The starting design is a nanobody that sits against a two-component system response regulator from Desulfovibrio, possibly a single domain of that protein.

The target sequence is MNHVASILLVEDERIIALEMKLHLQRLGYRVAASLSAGEQVLEQAAVLCPDLVLMDIMLAGSLDGIETVRRLRPACTAPVIFCTAYTDSETMLRARDVLPVAILTKPVDMEALRRAIREGLDPGAARP

The starting nanobody is EVQLVESGGGLVQAGGSLRLSCVASGITLRDYIMAWYRQPPGNERDWVATILRGRTNYADSVKGRFTVSRDNAKNTLYLQMNSLEPEDTATYYCWDQANKIWGQGTLVTVSS

Co-folded model of the target and the binder:
């Protein structure tokens, strides 16, 4: 049975979230949910752990994406890719500390995103 | 035939140490995300530690007391647990993200 990898998209900008969802679908992935706040992620991931989480660091609500990932770990093992408009050193240190598989800067290069998702879902698969 | 097998659990007094092993068989471990989780009796699974390409991260409750490491030559993930407390009592599981498999668990009981 072909497994269609499921991605949880977490982005609080509605138009960006829709554009990203369409792009992920064109790449052949299922978008399990498109959420805008860390609190929603924690509620949904306890019930539905996707194959990968695509997470904006800056979110609506009281939790940022980094703290959301930290709290997510007990409920869900999925690899995380951060997308962020911010590259200041403090934010980057906080982000790396929760061991994401990639951190991408906005505006997101779609080829870089494609590669990061493939590596996150199938790491170290044979590459000639 | 493909599995992760944890070992090294047992009964230990508070303040003691244990080293858990997670041995892969039927697969070669990749240099990717692996983790230790634990499930206290009657409670939800809790995250303990993660290793990714030589970097490590720990739950606050175990930081400074537990160390995760990997030995590629032995196809094994380790968890060194020092200064054990009764609250560390749980079944410990290893997780391999690359192959998406769990171990069967090893019980650690810490008595006062």
């Amino acid at each position: 049975m072909n497994h269609v990898a499921s991605i949880l998209l977490v982005e609080d900008e509605r138009i960006i979230a829709l554009e990203m969802k369409l792009h992920l679908q064109r790449l052949g992935y299922r978008v399990a949910a498109s959420l805008s706040a860390g609190e929603q992620v924690l509620e949904q991931a306890a019930v539905l752990c996707p194959d990968l989480v695509l997470m904006d660091i800056m979110l609506a609500g009281s939790l940022d994406g980094i703290e959301t990932v930290r709290r997510l770990r007990p409920a869900c093992t999925a690899p995380v890719i951060f997308c962020t408009a911010y590259t200041d050193s403090e934010t980057m240190l906080r982000a790396r500390d929760v061991l994401p598989v990639a951190i991408l800067t906005k505006p997101v290069d779609m080829e870089a995103l494609r590669r990061a998702i493939r590596e996150g879902l199938d790491p170290g698969a044979a590459r000639p | 035939e493909v599995q992760l097998v944890e070992s090294g659990g047992g009964l230990v007094q508070a303040g003691g140490s244990l080293r858990l092993s997670c041995v892969a068989s039927g697969i070669t471990l990749r240099d990717y995300i692996m983790a230790w989780y634990r499930q206290p009796p009657g409670n939800e699974r809790d995250w303990v530690a993660t290793i990714l390409r030589g970097r490590t991260n720990y739950a606050d409750s175990v930081k400074g007391r537990f160390t995760v490491s990997r030995d590629n030559a032995k196809n094994t993930l380790y968890l060194q647990m020092n200064s054990l407390e009764p609250e560390d009592t749980a079944t410990y599981y290893c997780w391999d993200q690359a192959n998406k498999i769990w171990g069967q668990g090893t019980l650690v009981t810490v008595s006062s």

Numbering runs sequentially along each chain, with no antibody scheme. All structures and binding effects here are computed estimates, untested by experiment.

In CDR1, Tyr32 and Ile33 cover target Val101 and its neighbors, while Arg30 forms a salt bridge with target Asp122. In CDR2, Thr50, Leu52 and Asn57 gather around target Leu99, and Arg53 pairs with target Glu119. Framework and CDR3 aromatics lie against target Arg73 and Thr77, and the binder's Lys100 pairs with target Asp51. Each step mutates the incumbent, the best design so far.

## Step 1: positions 30 and 32

Assume R30S/Y32W is introduced. Is binding predicted to drop? Yes, it is.

Ser30 gives up arginine's salt bridge to target Asp122 and its hydrogen bond to the Pro123 backbone. Trp32 still packs against target Val101, Gly120 and Pro123, but loses tyrosine's hydrogen bond to the Gly120 backbone. The binder's Trp102 also leaves target Thr77. Any of these losses could matter, and the starting design stays.

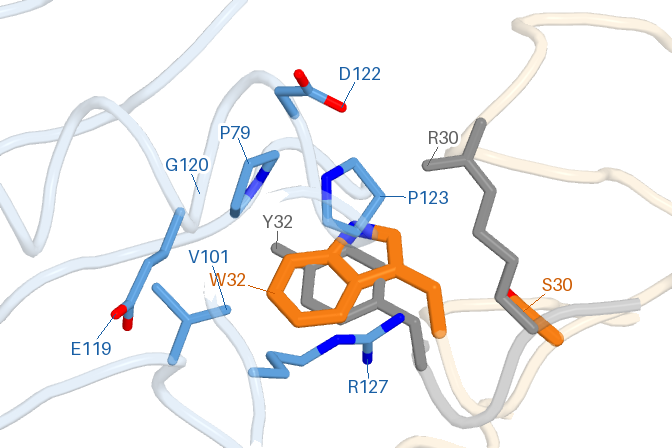
R30S/Y32W is shown near target Val101, Gly120, Asp122 and Pro123, with old side chains gray, new ones orange and target residues blue. The close-ups each come from a single predicted structure, whose polar contacts are dashed; some don't hold up in repeat predictions, and the text doesn't count them.

## Step 2: positions 30 and 57

Is R30S/N57S expected to be deleterious to binding? No, it is predicted to be advantageous.

Ser30 again has no lasting contact. In CDR2, the smaller Ser57 keeps asparagine's hydrogen bond to the target's Asp97 backbone and its packing against Leu99, while the binder's Arg55 gains a hydrogen bond to the target's Arg96 backbone. Serine may let the loop settle more closely. The Arg30 salt bridge appears dispensable, which casts suspicion on Y32W in step 1. Both mutations pass into the new incumbent.

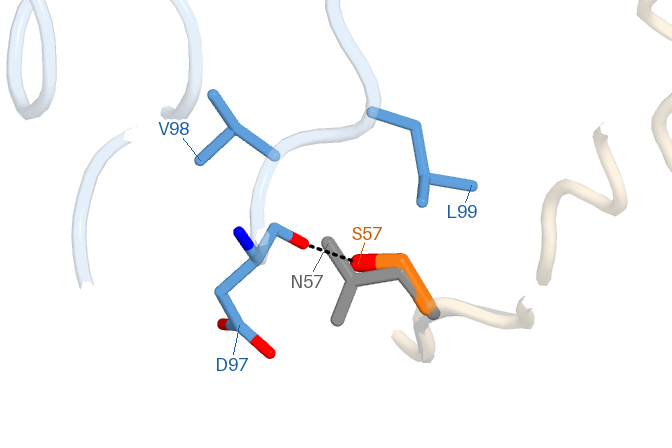
N57S is shown beside target Asp97, Val98 and Leu99.

## Step 3: positions 33 and 52

The claim is that I33M/L52I and the incumbent bind about equally in the model. True or false? False; the variant is predicted to bind far worse.

In the incumbent, Ile33 rests on target Pro79 and Val101, and Leu52 on target Leu99. The variant has no reliable placement, so its contacts are unknown. Both replacements are hydrophobic, suggesting that shape matters: methionine is longer and more flexible, and isoleucine branches nearer the backbone than leucine.

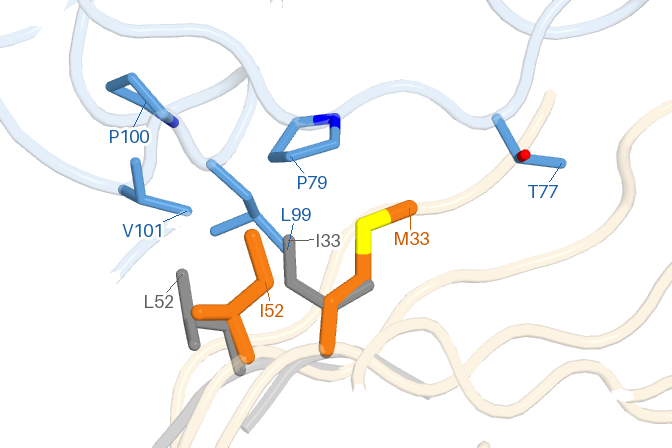
I33M/L52I is overlaid on the earlier pose, near target Pro79, Leu99 and Val101.

## Step 4: positions 52 and 97

Suppose the incumbent receives L52Y/Q97Y. Does predicted binding fall? Yes, sharply.

Tyrosines replace Leu52, against target Leu99, and CDR3's Gln97, against target Pro79, and the model cannot settle on a pose. A ring may crowd the space beside Pro79, or a hydroxyl may be unwelcome by Leu99. The pair is dropped.

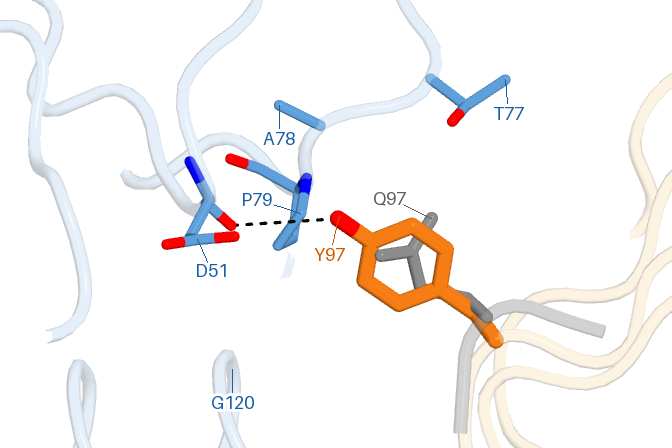
Q97Y is shown near target Asp51, Thr77 and Pro79.

## Step 5: positions 32 and 52

Is Y32D/L52G deleterious in the model? Yes, the predicted loss of binding is large.

Asp32 puts a short, charged group where a ring covered target Val101, Gly120 and Pro123. Gly52 removes the side chain that met target Leu99. Stripping nonpolar surface from both loops plausibly explains why no convincing complex forms.

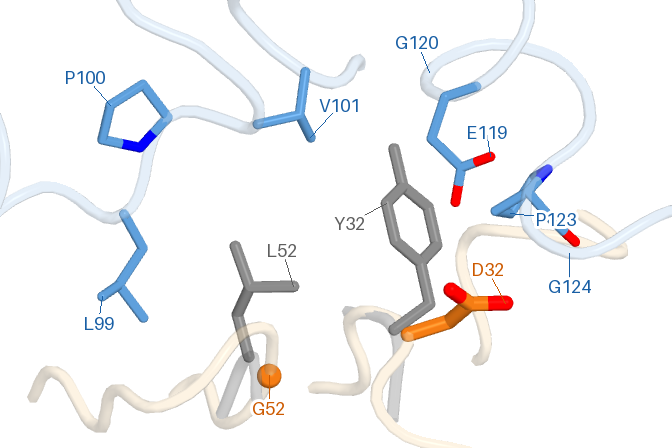
Y32D/L52G is laid onto the earlier pose, beside target Leu99, Val101, Gly120 and Pro123.

## Step 6: positions 33 and 51

I33R/I51L is said to match the incumbent in predicted binding. True or false? False; it fares far worse.

Arg33 brings a long, charged side chain to the nonpolar target residues Pro79 and Val101, where burying a charge would be costly. The binder's Ile51 only grazes target Leu99, so leucine there might act through loop shape. Without a trustworthy pose, both explanations are tentative.

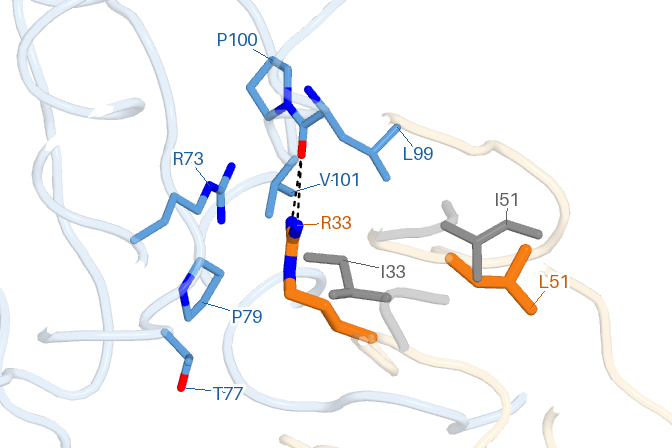
I33R/I51L is shown near target Pro79, Leu99 and Val101.

## Step 7: positions 32 and 100

Assume Y32F/K100S is made. Is binding expected to weaken? Yes, greatly.

Phe32 keeps the ring but lacks the hydroxyl, the likely donor to the target's Gly120 backbone. CDR3's Lys100, which in this incumbent hydrogen-bonds to the target's Leu121 backbone, becomes a much shorter serine. The pose turns uncertain, perhaps because both polar anchors are removed together.

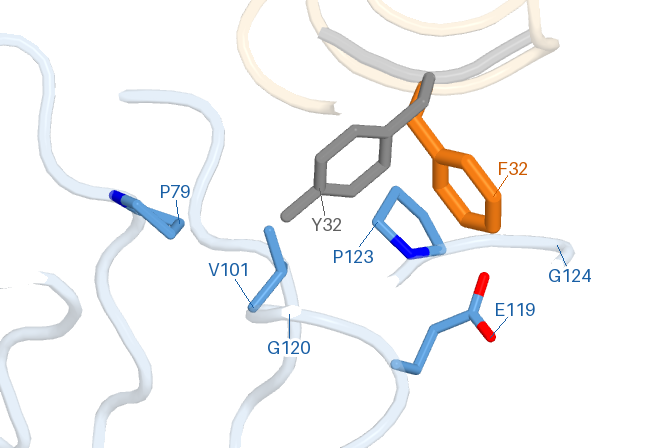
Y32F is superposed on the earlier pose, near target Val101, Gly120 and Pro123.

## Step 8: positions 32 and 100 again

Does Y32L/K100R harm predicted binding? Yes, severely.

Arg100 preserves the binder's positive charge and could in principle still reach the target's Leu121 backbone. Leu32 offers neither a flat ring nor a hydrogen bond donor to the target's surface around Gly120. No dependable pose emerges. Losing tyrosine is the likelier cause, though position 100 changes too.

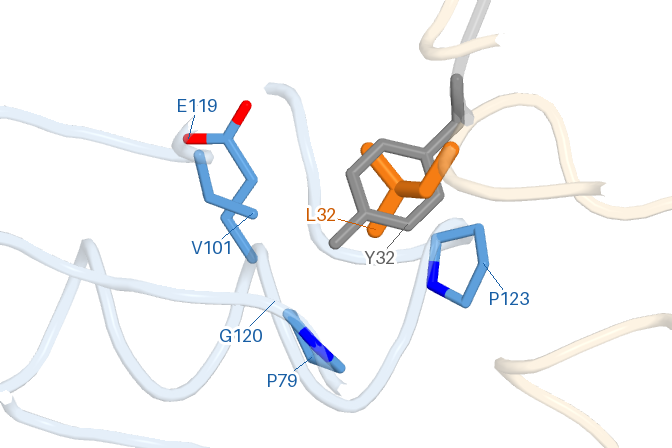
Y32L is shown among target Val101, Gly120 and Pro123.

## Step 9: positions 32 and 55

The claim is that Y32E/R55K leaves modeled binding about level. True or false? False; it is predicted to be much weaker.

Glu32 would bring a negative charge to the nonpolar patch at target Val101, close to Glu119. Lys55 retains the charge of the binder's Arg55, but may not reproduce its hydrogen bond to the target's Arg96 backbone or its packing on Leu99. The model cannot place this variant with confidence.

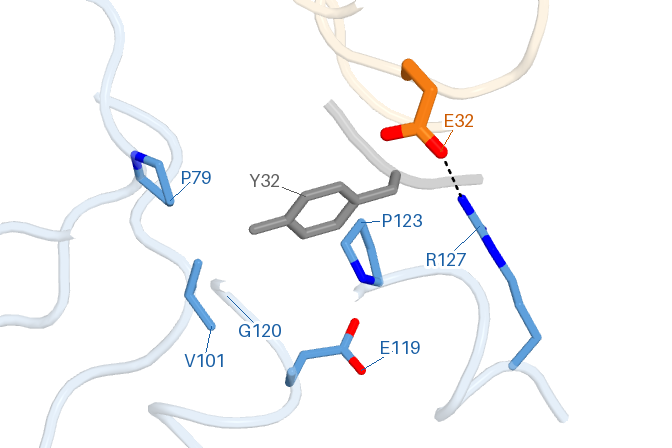
Y32E is shown near target Val101, Glu119, Gly120 and Pro123.

## Step 10: positions 56 and 97

Suppose T56I/Q97L is introduced. Is binding predicted to drop? Yes, by a wide margin.

The binder's Thr56 only brushes target Leu99, and its Gln97 packs against target Pro79. Hydrophobic replacements might seem suited to such neighbors, yet the variant has no well-defined pose. The old contacts do not explain this result.

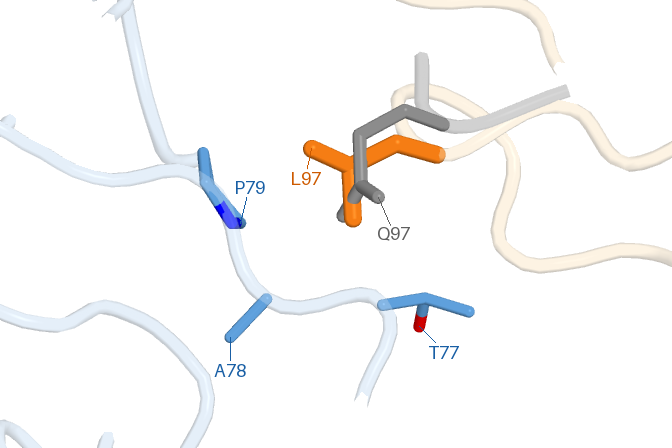
Q97L is overlaid on the earlier pose, beside target Thr77, Ala78 and Pro79.

## Step 11: positions 55 and 56

Is R55Q/T56P predicted to be deleterious? Yes, strongly so.

Gln55 is shorter than arginine and neutral, putting the contacts with target Arg96 and Leu99 at risk. Pro56 restricts the binder's backbone and removes an amide hydrogen. Either could unsettle CDR2, and the modeled placement is unreliable.

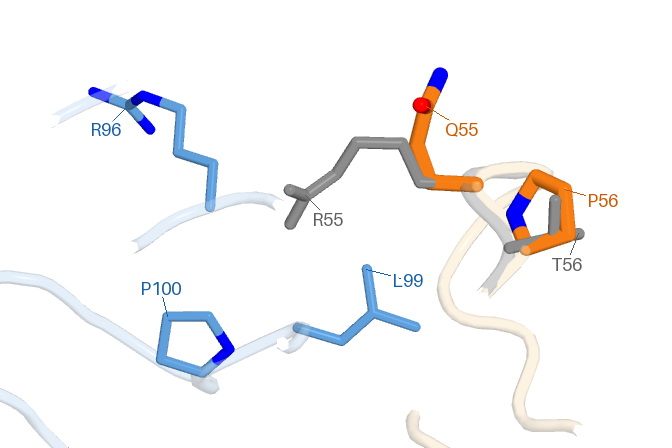
R55Q/T56P is laid onto the earlier pose, near target Arg96, Leu99 and Pro100.

## Step 12: positions 28 and 52

T28I/L52F is said to bind about as well as the incumbent. True or false? True; the two are predicted to bind about equally.

Binder position 28 has no lasting contact either way. Phe52 keeps leucine's contact with target Leu99 and extends to Val101. Meanwhile, the binder's Tyr32 stops packing on target Gly120, and its Arg55 loses the hydrogen bond to target Arg96, so gains and losses may cancel. Position 52 can evidently hold a ring, making bulk there an unlikely sole explanation for step 4. The incumbent stays.

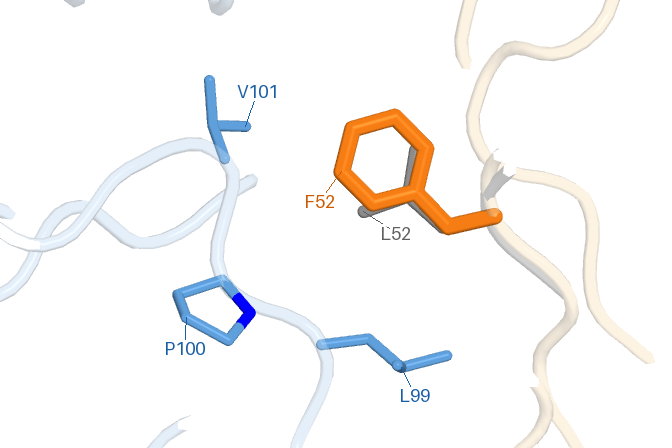
L52F is shown beside target Leu99, Pro100 and Val101.

## Step 13: positions 32 and 53

Assume Y32V/R53Y is introduced. Does predicted binding decline? Yes, steeply.

Val32 is probably too small to span target Val101, Gly120 and Pro123, and its side chain cannot hydrogen-bond. Tyr53 cannot replace arginine's salt bridge to target Glu119. Both mutations affect the same edge of the site, and no credible pose results.

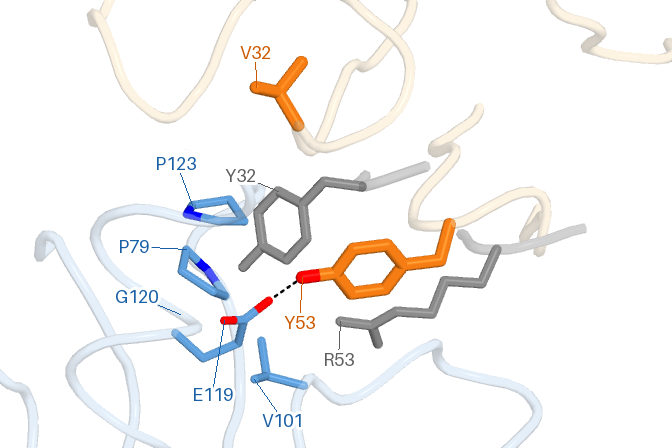
Y32V/R53Y is shown near target Val101, Glu119, Gly120 and Pro123.

## Step 14: positions 52 and 55

Is L52D/R55E expected to hurt binding? Yes, the modeled penalty is large.

The binder's Leu52 and Arg55 both pack against target Leu99, and Arg55 also bonds to the target's Arg96 backbone. Carboxylates are poor partners for a leucine and cannot donate to a backbone carbonyl, which may be why the model finds no clear way to seat the variant.

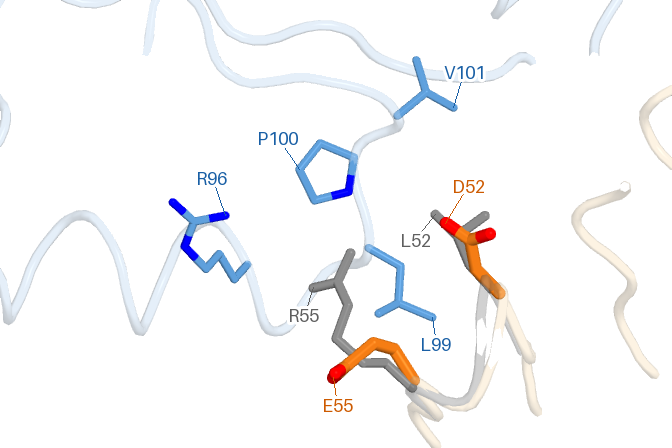
L52D/R55E is superposed on the earlier pose, near target Arg96, Leu99 and Val101.

## Step 15: positions 50 and 56

The claim is that T50A/T56R and the incumbent are about equal in predicted binding. True or false? False; the variant is predicted to bind better.

Ala50 only skims target Leu99, where threonine packed against it, and Arg56 stays as peripheral as the threonine it replaces. The binder's Gln97 also loosens from target Pro79. These contacts do not explain the gain, although a smaller residue at 50 might give CDR2 room to adjust. The pair is carried forward together as the new incumbent.

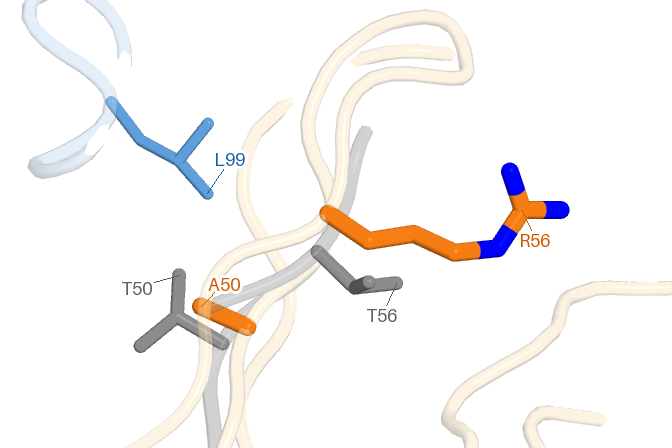
T50A/T56R is shown beside target Leu99.

## Step 16: positions 51 and 97

Suppose I51G/Q97G is made. Is binding predicted to fall? Yes, a long way.

In the incumbent, Ile51 has only slight contact with target Leu99, and Gln97 with target Thr77 and Pro79. The variant nevertheless lacks a reliable pose. Glycines remove internal packing and add flexibility, so the damage may lie in the shapes of CDR2 and CDR3.

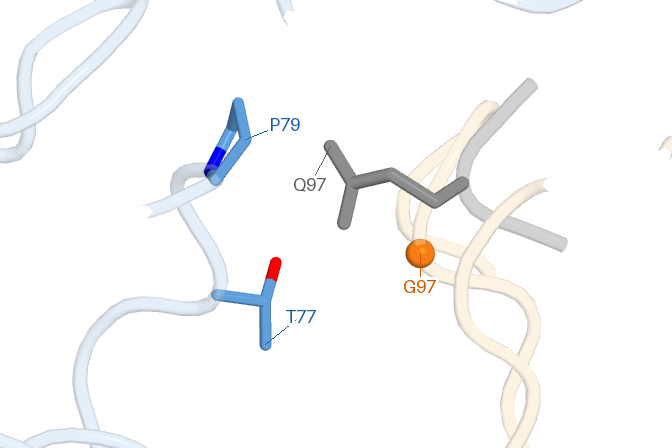
Q97G is shown near target Thr77 and Pro79.

## Step 17: positions 32 and 33

Is Y32T/I33V deleterious to predicted binding? Yes, markedly.

Thr32 has a hydroxyl, but probably lacks the reach to bond with target Gly120 while covering Val101 and Pro123. Val33 shortens an isoleucine that now only lightly touches target Pro79, Leu99 and Val101. The placement is again uncertain, and the incumbent stays.

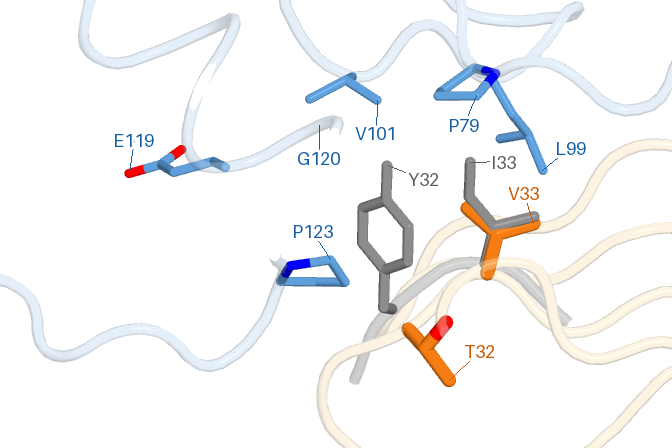
Y32T/I33V is overlaid on the earlier pose, near target Pro79, Val101, Gly120 and Pro123.

## What this target wants

The best design is the step 15 variant, R30S/T50A/T56R/N57S. It has a confidently modeled interface and is predicted to bind far better than the start.

Its sequence is EVQLVESGGGLVQAGGSLRLSCVASGITLSDYIMAWYRQPPGNERDWVAAILRGRRSYADSVKGRFTVSRDNAKNTLYLQMNSLEPEDTATYYCWDQANKIWGQGTLVTVSS

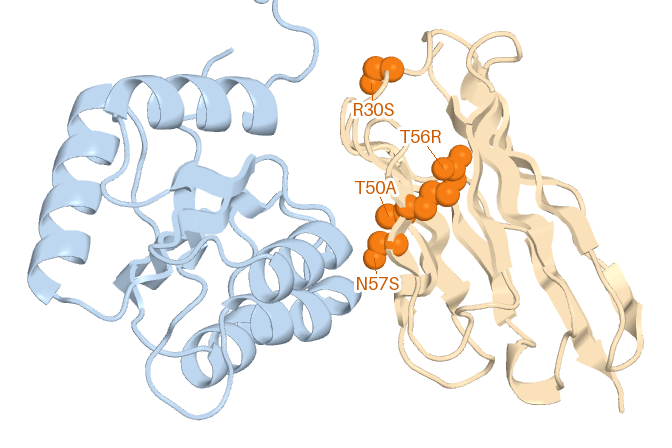
The final complex shows the target in pale blue and the binder in pale orange, with side chains that differ from the start as orange spheres.

The predictions favor nonpolar packing combined with hydrogen bonds to the target's backbone. Binder position 32 is best left as tyrosine, which covers target Val101, Gly120 and Pro123 and bonds to Gly120. Every replacement fares worse, though always alongside a second mutation.

Around target Leu99, the predictions favor leucine or phenylalanine at binder position 52, arginine at 55 and serine at 57. In the final model, the last two bond to the target's Pro100 and Asp97 backbones, respectively. Ala50 with Arg56 is favored as a pair. The binder's Tyr37, Trp47, Trp95 and Trp102 supply aromatic cover for target Arg73 and Thr77, and its Arg45 bonds to the target's Pro74 backbone, but none of these is probed by mutation.

Salt bridges look less important: none of the original ones persists, and the binder's Arg53 ends up near the like-charged target Arg127. The predictions argue against charges at binder positions 32, 33 and 52, and against glycine or proline substitutions in the loops. Even the lightly contacting Ile33, Ile51 and Gln97 are best kept, since every pair that alters one is predicted to bind far worse.